Engineer: The target is the autoproteolytic subunit of bacterial translesion error-prone DNA polymerase V.

Target sequence: MISIPSPSPPRAARPLFLSRVPAGFPSPADDYVECSLDLNEHLIAHREATFFVRVKGHSMTGAGIRDGDLLVVDRSLEAGDGDIVVAVVDGELTVKRLSRRGGTVRLLPESPGCEPIEFKDGQELTVWGVVTSVIHRVK

Starting minibinder: GLEEKIEKLKEMNPDDPDYFKKMYEIIEEAQKMLNSGEITKKEFQRVLIKLGVIAQEKSEEVANRFFRILYKIQLEIQ

Modelled complex:
């Protein structure tokens, strides 16, 4: 399980996979801690500018983003062509791929049967941030 | 109601010492309405989205403060 970071989280001293020590001897907490990976440091480059959203739906499955995934979103990044972004469209949050090609701004889904969202000249696209990581639980 | 409070916050100067207090009061009121069933989860999320848009329009500092609140509130997105 991957914990959702808080603004001032305590250090999580367990790498999910590196903390597994073969059985047969006591595994002192000291050995466990020394092998640990702090997921807050690994996943979050800019703590003050990072937030998380839970995916509902299937519009981005072609990009490896599935229903139930947790997205790590960095507000400090400038969104560019080809980035996956969290944006506000018609008062709702959406996750889409940003396209700036041909002088036209579009939000592209990554799933068959989902339609792009186009923005005309002068219309503003409200981007909340760039998706930097997808956390997918397999169990 | 809640919409009137959101509109007042939108017009308010973020340097006002009560700015963030009023923002937090809106969020707390919306949370209570969600818990009581007076509004749906979707309606609650729309309040948060409106506040986030307002916060971004005001400044990066206001936006940072608003988004820090979202740590405890799981948003859903499609």

All structures and binding outcomes here come from computation, not measurement.

The first step changes the binder's tyrosine 71 to leucine and leucine 75 to glycine. What happens?

Analyst: Predicted binding is far weaker. Tyr71, in helix 4, lay against target Phe52, while Leu75, in the binder's strand, touched target Val53 and Leu93 and paired backbones with Arg54. Neither replacement keeps a stable contact, and their effects can't be separated.

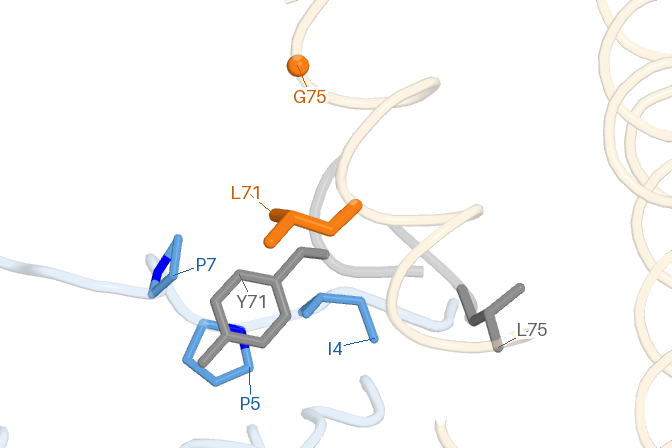
Tyrosine 71 to leucine and leucine 75 to glycine near target Ile4, Pro5 and Pro7, with old side chains gray, new ones orange and target residues blue. These views use one predicted model apiece and draw its polar contacts as dashes; only those that persist from model to model count as bonds in the text.

Engineer: What about glycine 52 to isoleucine in helix 3?

Analyst: That weakens predicted binding. Isoleucine leans on target Trp128, which glycine only grazed, but the binder moves and its Gln56 loses a hydrogen bond to the target's Val127 backbone. The added bulk may displace the helix.

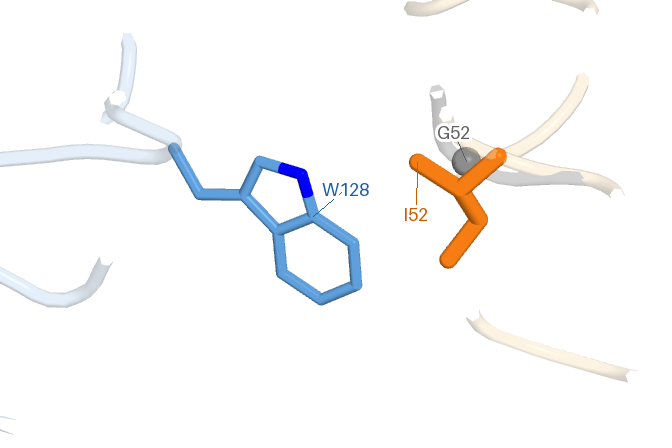
Glycine 52 to isoleucine beside target Trp128.

Engineer: And glutamine 45 to lysine with isoleucine 77 to leucine?

Analyst: Predicted binding is weaker. Lys45 gives up a faint touch on target Leu93. In the strand, Leu77 keeps the backbone pairing but loses target Val55, Val86 and Thr94, and neighboring Gln78 loses backbone hydrogen bonds. Leucine's branching may fit less well, though either replacement could contribute.

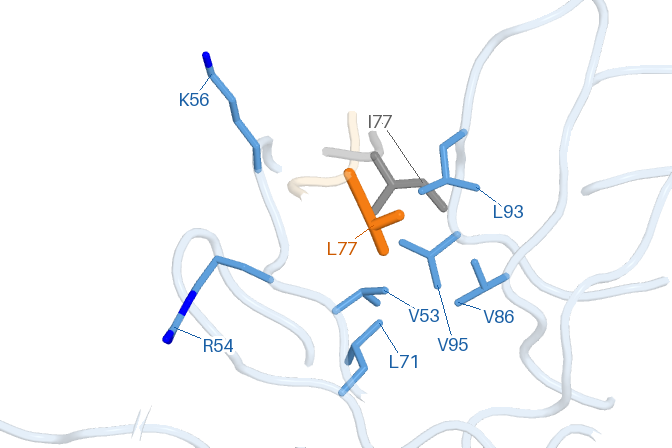
Isoleucine 77 to leucine among target Val53, Val86, Leu93 and Val95.

Engineer: Lysine 72 to alanine?

Analyst: Predicted binding is essentially unchanged. Neither side chain at this helix 4 position holds a lasting contact with the target, so the starting sequence remains the working design.

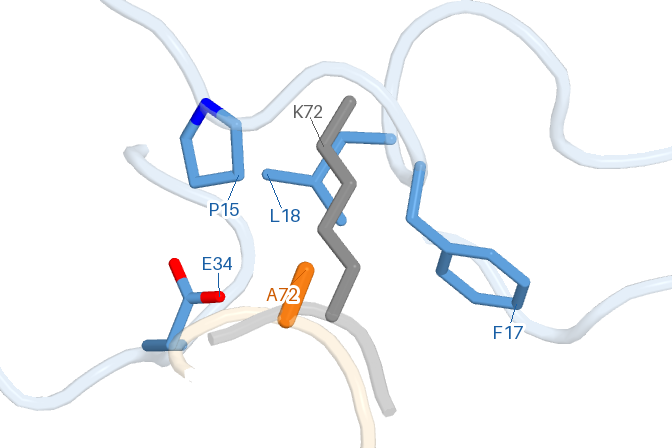
Lysine 72 to alanine, with target Pro15, Phe17, Leu18 and Glu34.

Engineer: How does glutamate 76 to glutamine fare?

Analyst: It gives weaker predicted binding. This strand glutamate formed a salt bridge with target Lys56, whereas neutral glutamine only brushes Arg54. Its binder neighbors lose contacts too, suggesting that the charge helps seat the strand.

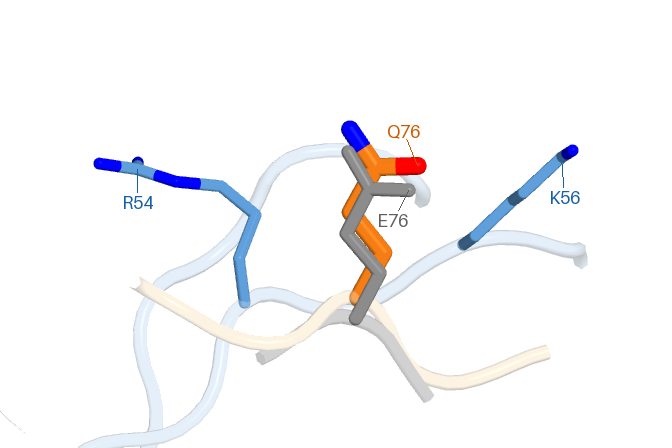
Glutamate 76 to glutamine near target Arg54 and Lys56.

Engineer: Next is isoleucine 49 to valine with glutamate 76 to arginine.

Analyst: Predicted binding is much weaker, and the binder docks differently. In helix 3, Val49 retains target Val88, Gly91, Leu93 and Trp128 but loses Glu92. Arg76 forfeits the salt bridge, and target Lys56 and Arg54 may repel it, although the smaller valine could also matter.

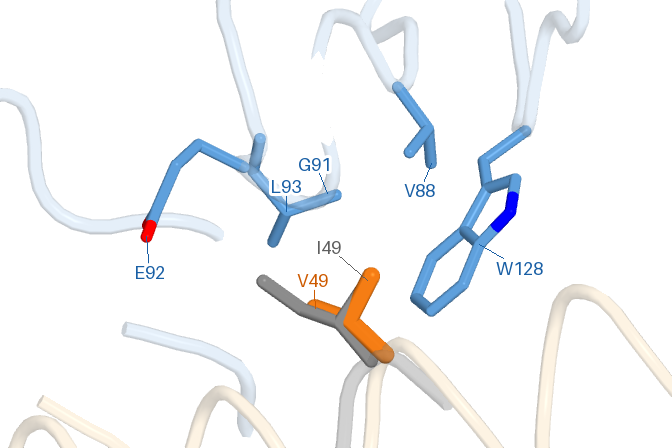
Isoleucine 49 to valine among target Val88, Gly91, Glu92, Leu93 and Trp128.

Engineer: What does isoleucine 49 to leucine do?

Analyst: Predicted binding comes out weaker. Leucine loses target Val88 and Gly91, and the binder's Gln78 loses backbone hydrogen bonds. The two side chains are equal in size, so shape probably matters on this mostly hydrophobic patch.

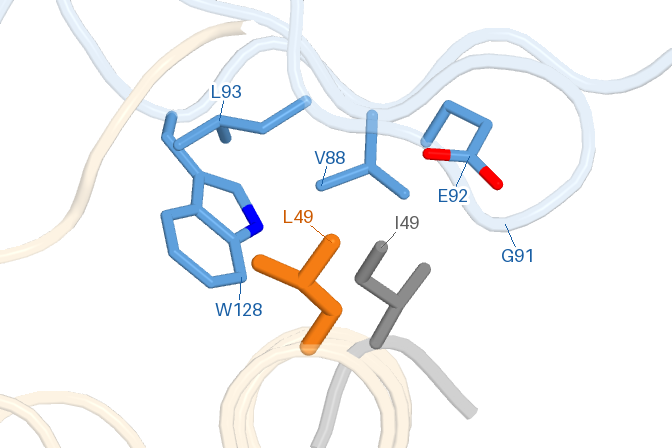
Isoleucine 49 to leucine, with target Val88, Gly91, Glu92, Leu93 and Trp128.

Engineer: And valine 62 to leucine with lysine 72 to alanine?

Analyst: Predicted binding is stronger, and both enter the working design. Neither helix 4 position contacts the target consistently, but the binder resettles, with Leu75 reaching target Trp128 and Gln56 losing its hydrogen bond to that residue. Ala72 alone made little difference, which points to Leu62 or the combination, perhaps through packing within the binder.

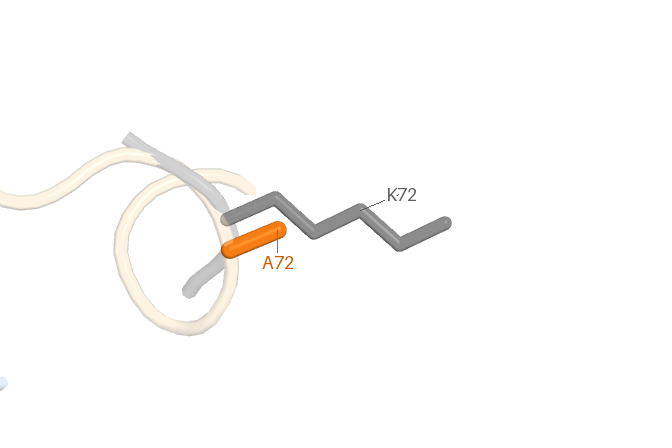
Lysine 72 to alanine, with no target residue close enough to show.

Engineer: Now tyrosine 71 to glutamine with glutamine 74 to glycine?

Analyst: The pair has weaker predicted binding. Gln71 stays against target Phe52 and adds a hydrogen bond to its backbone, but Gly74, in the loop before the strand, loses both packing and a hydrogen bond with target Arg54. That loss, the missing aromatic ring or both could be responsible.

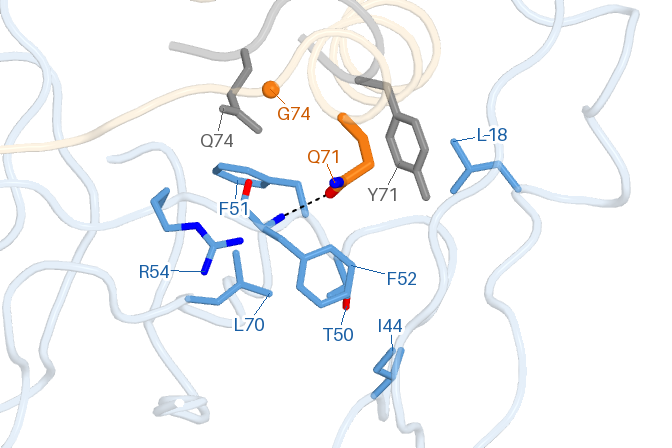
Tyrosine 71 to glutamine and glutamine 74 to glycine near target Phe52 and Arg54.

Engineer: Isoleucine 49 to methionine?

Analyst: Far weaker binding is predicted. Methionine gains target Gly91 but, like leucine, loses Val88. A flexible, unbranched chain probably fills this patch less snugly than isoleucine.

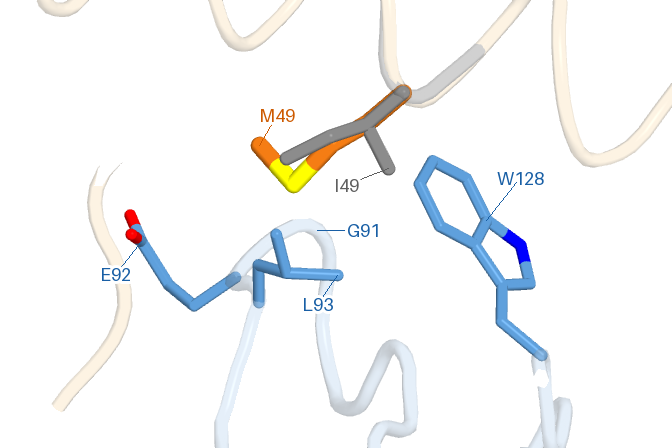
Isoleucine 49 to methionine beside target Gly91, Glu92, Leu93 and Trp128.

Engineer: How about glutamine 56 to leucine with leucine 75 to tyrosine?

Analyst: Together they make predicted binding weaker. Leu56, in helix 3, trades the hydrogen bond to target Val127 for contact with Trp128. Tyr75 keeps target Leu93 but loses Trp128 and the backbone pairing with Arg54. Helix 4 gains contacts, apparently too little to compensate.

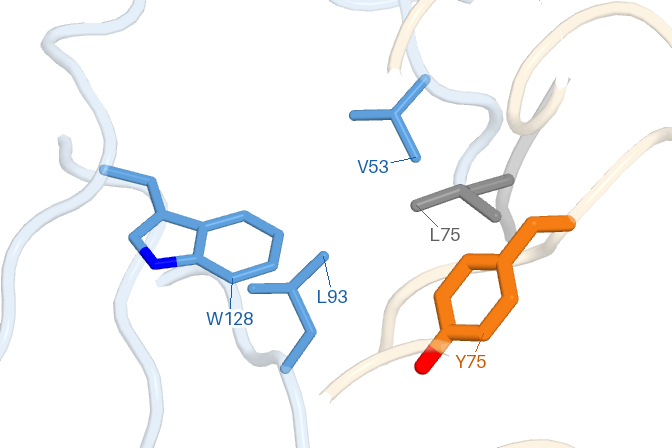
Leucine 75 to tyrosine near target Val53, Leu93 and Trp128.

Engineer: What comes of isoleucine 77 to valine?

Analyst: Stronger predicted binding, so Val77 joins the working design. It no longer reaches target Val86 but keeps Val53, Val55, Leu93, Thr94 and Val95, along with backbone bonds to Arg54 and Lys56. Valine preserves the beta branching that suits strands, and its smaller size may fit more comfortably.

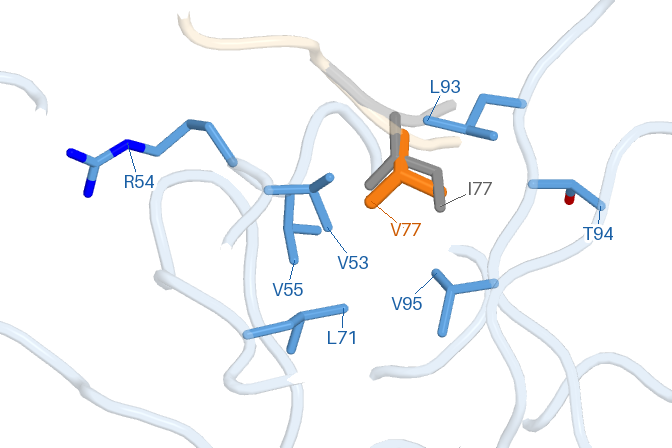
Isoleucine 77 to valine among target Val53, Val55, Leu93 and Val95.

Engineer: Then phenylalanine 67 to isoleucine with glutamine 78 to asparagine?

Analyst: Predicted binding turns weaker. In helix 4, Ile67 keeps target Phe51 and Arg75 but exchanges Trp128 for Ala49 and Thr50. At the binder's tip, the shorter Asn78 loses target Lys56 and Ser59 while adding a backbone bond to Val95. This step can't separate the two.

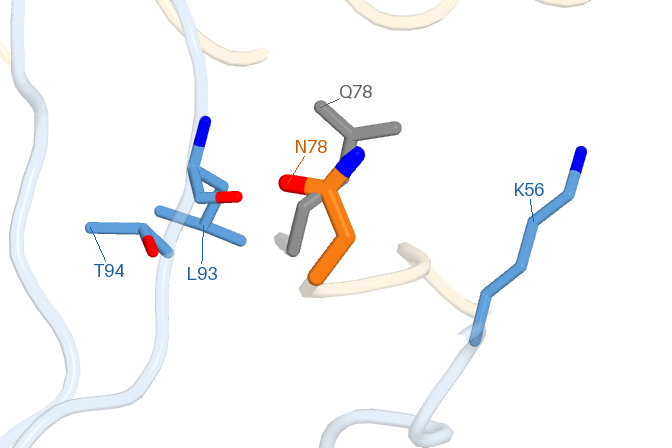
Glutamine 78 to asparagine near target Lys56, Leu93 and Thr94.

Engineer: And glutamate 61 to serine with phenylalanine 67 to isoleucine?

Analyst: Here too, predicted binding is weaker. Position 61, in helix 4, has no persistent target contact either way. Ile67 again loses target Trp128, making it the likelier cause.

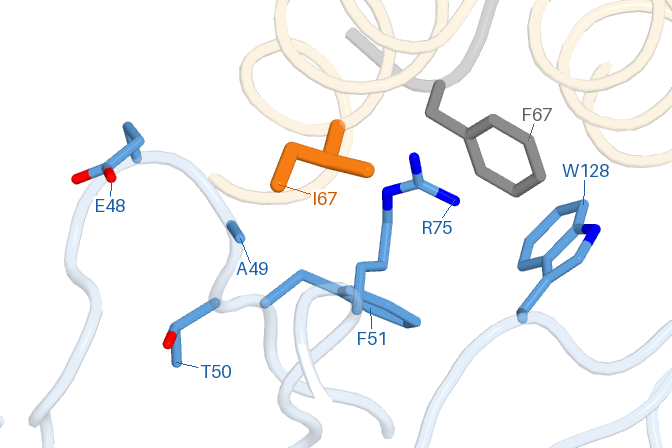
Phenylalanine 67 to isoleucine, with target Ala49, Thr50, Phe51, Arg75 and Trp128.

Engineer: What about phenylalanine 67 to isoleucine alone?

Analyst: Predicted binding is far weaker. The same exchange occurs, and binder Gln78 loses its bond to target Ser59. The aromatic ring probably bridges target Phe51 and Trp128 in a way isoleucine cannot. The contacts don't clearly explain why the paired versions suffered less.

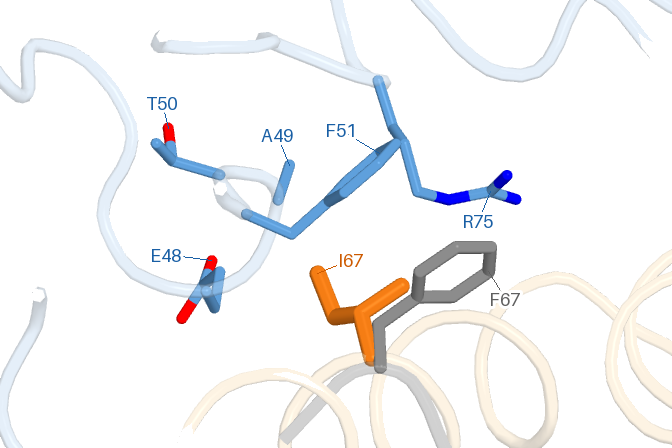
Phenylalanine 67 to isoleucine near target Ala49, Thr50, Phe51 and Arg75.

Engineer: Leucine 75 to phenylalanine?

Analyst: That leaves predicted binding much weaker. Phenylalanine keeps leucine's contacts and adds target Val53, while binder Gln74 stops resting against target Arg54. The ring may crowd the strand, but the contacts hardly account for so large a drop.

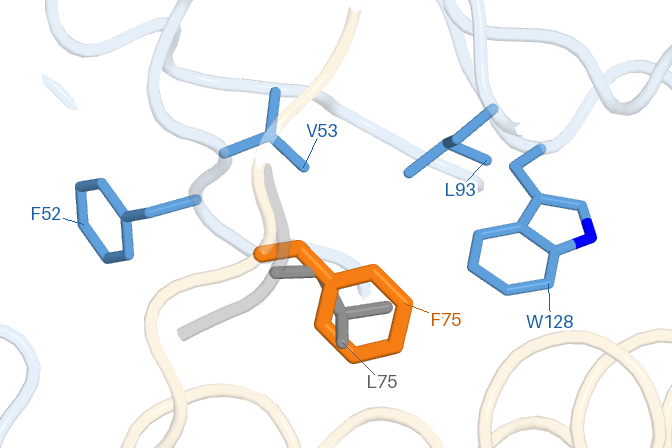
Leucine 75 to phenylalanine among target Phe52, Val53, Leu93 and Trp128.

Engineer: Which design is best overall?

Analyst: The one carrying Leu62, Ala72 and Val77. Its modelled interface is confident, and its predicted binding is far stronger than the start's.

Final sequence: GLEEKIEKLKEMNPDDPDYFKKMYEIIEEAQKMLNSGEITKKEFQRVLIKLGVIAQEKSEELANRFFRILYAIQLEVQ

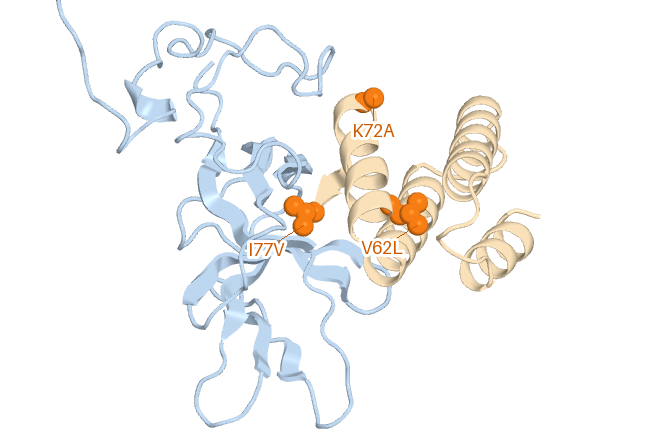
The whole final complex, with the target pale blue, the binder pale orange and changed side chains as orange spheres.

Engineer: What does this target want from a binder?

Analyst: The predictions favor a strand paired with the target's Arg54 and Lys56 backbone, with leucine at binder position 75, an acidic residue at 76 and a small beta-branched one at 77, flanked by hydrogen-bonding Gln74 and Gln78. On the helices, they favor Ile49 against target Val88 and Leu93, aromatic Phe67 between target Phe51 and Trp128, and Tyr71 against target Phe52. Binder Arg46, Gln56 and Asn64 add polar links to target Glu92, Val127 and Arg75, respectively.

They disfavor isoleucine at binder position 52 or 67, leucine or methionine at 49, aromatic rings at 75 and loss of the negative charge at 76. Here, side-chain shape appears to matter more than added hydrophobic bulk.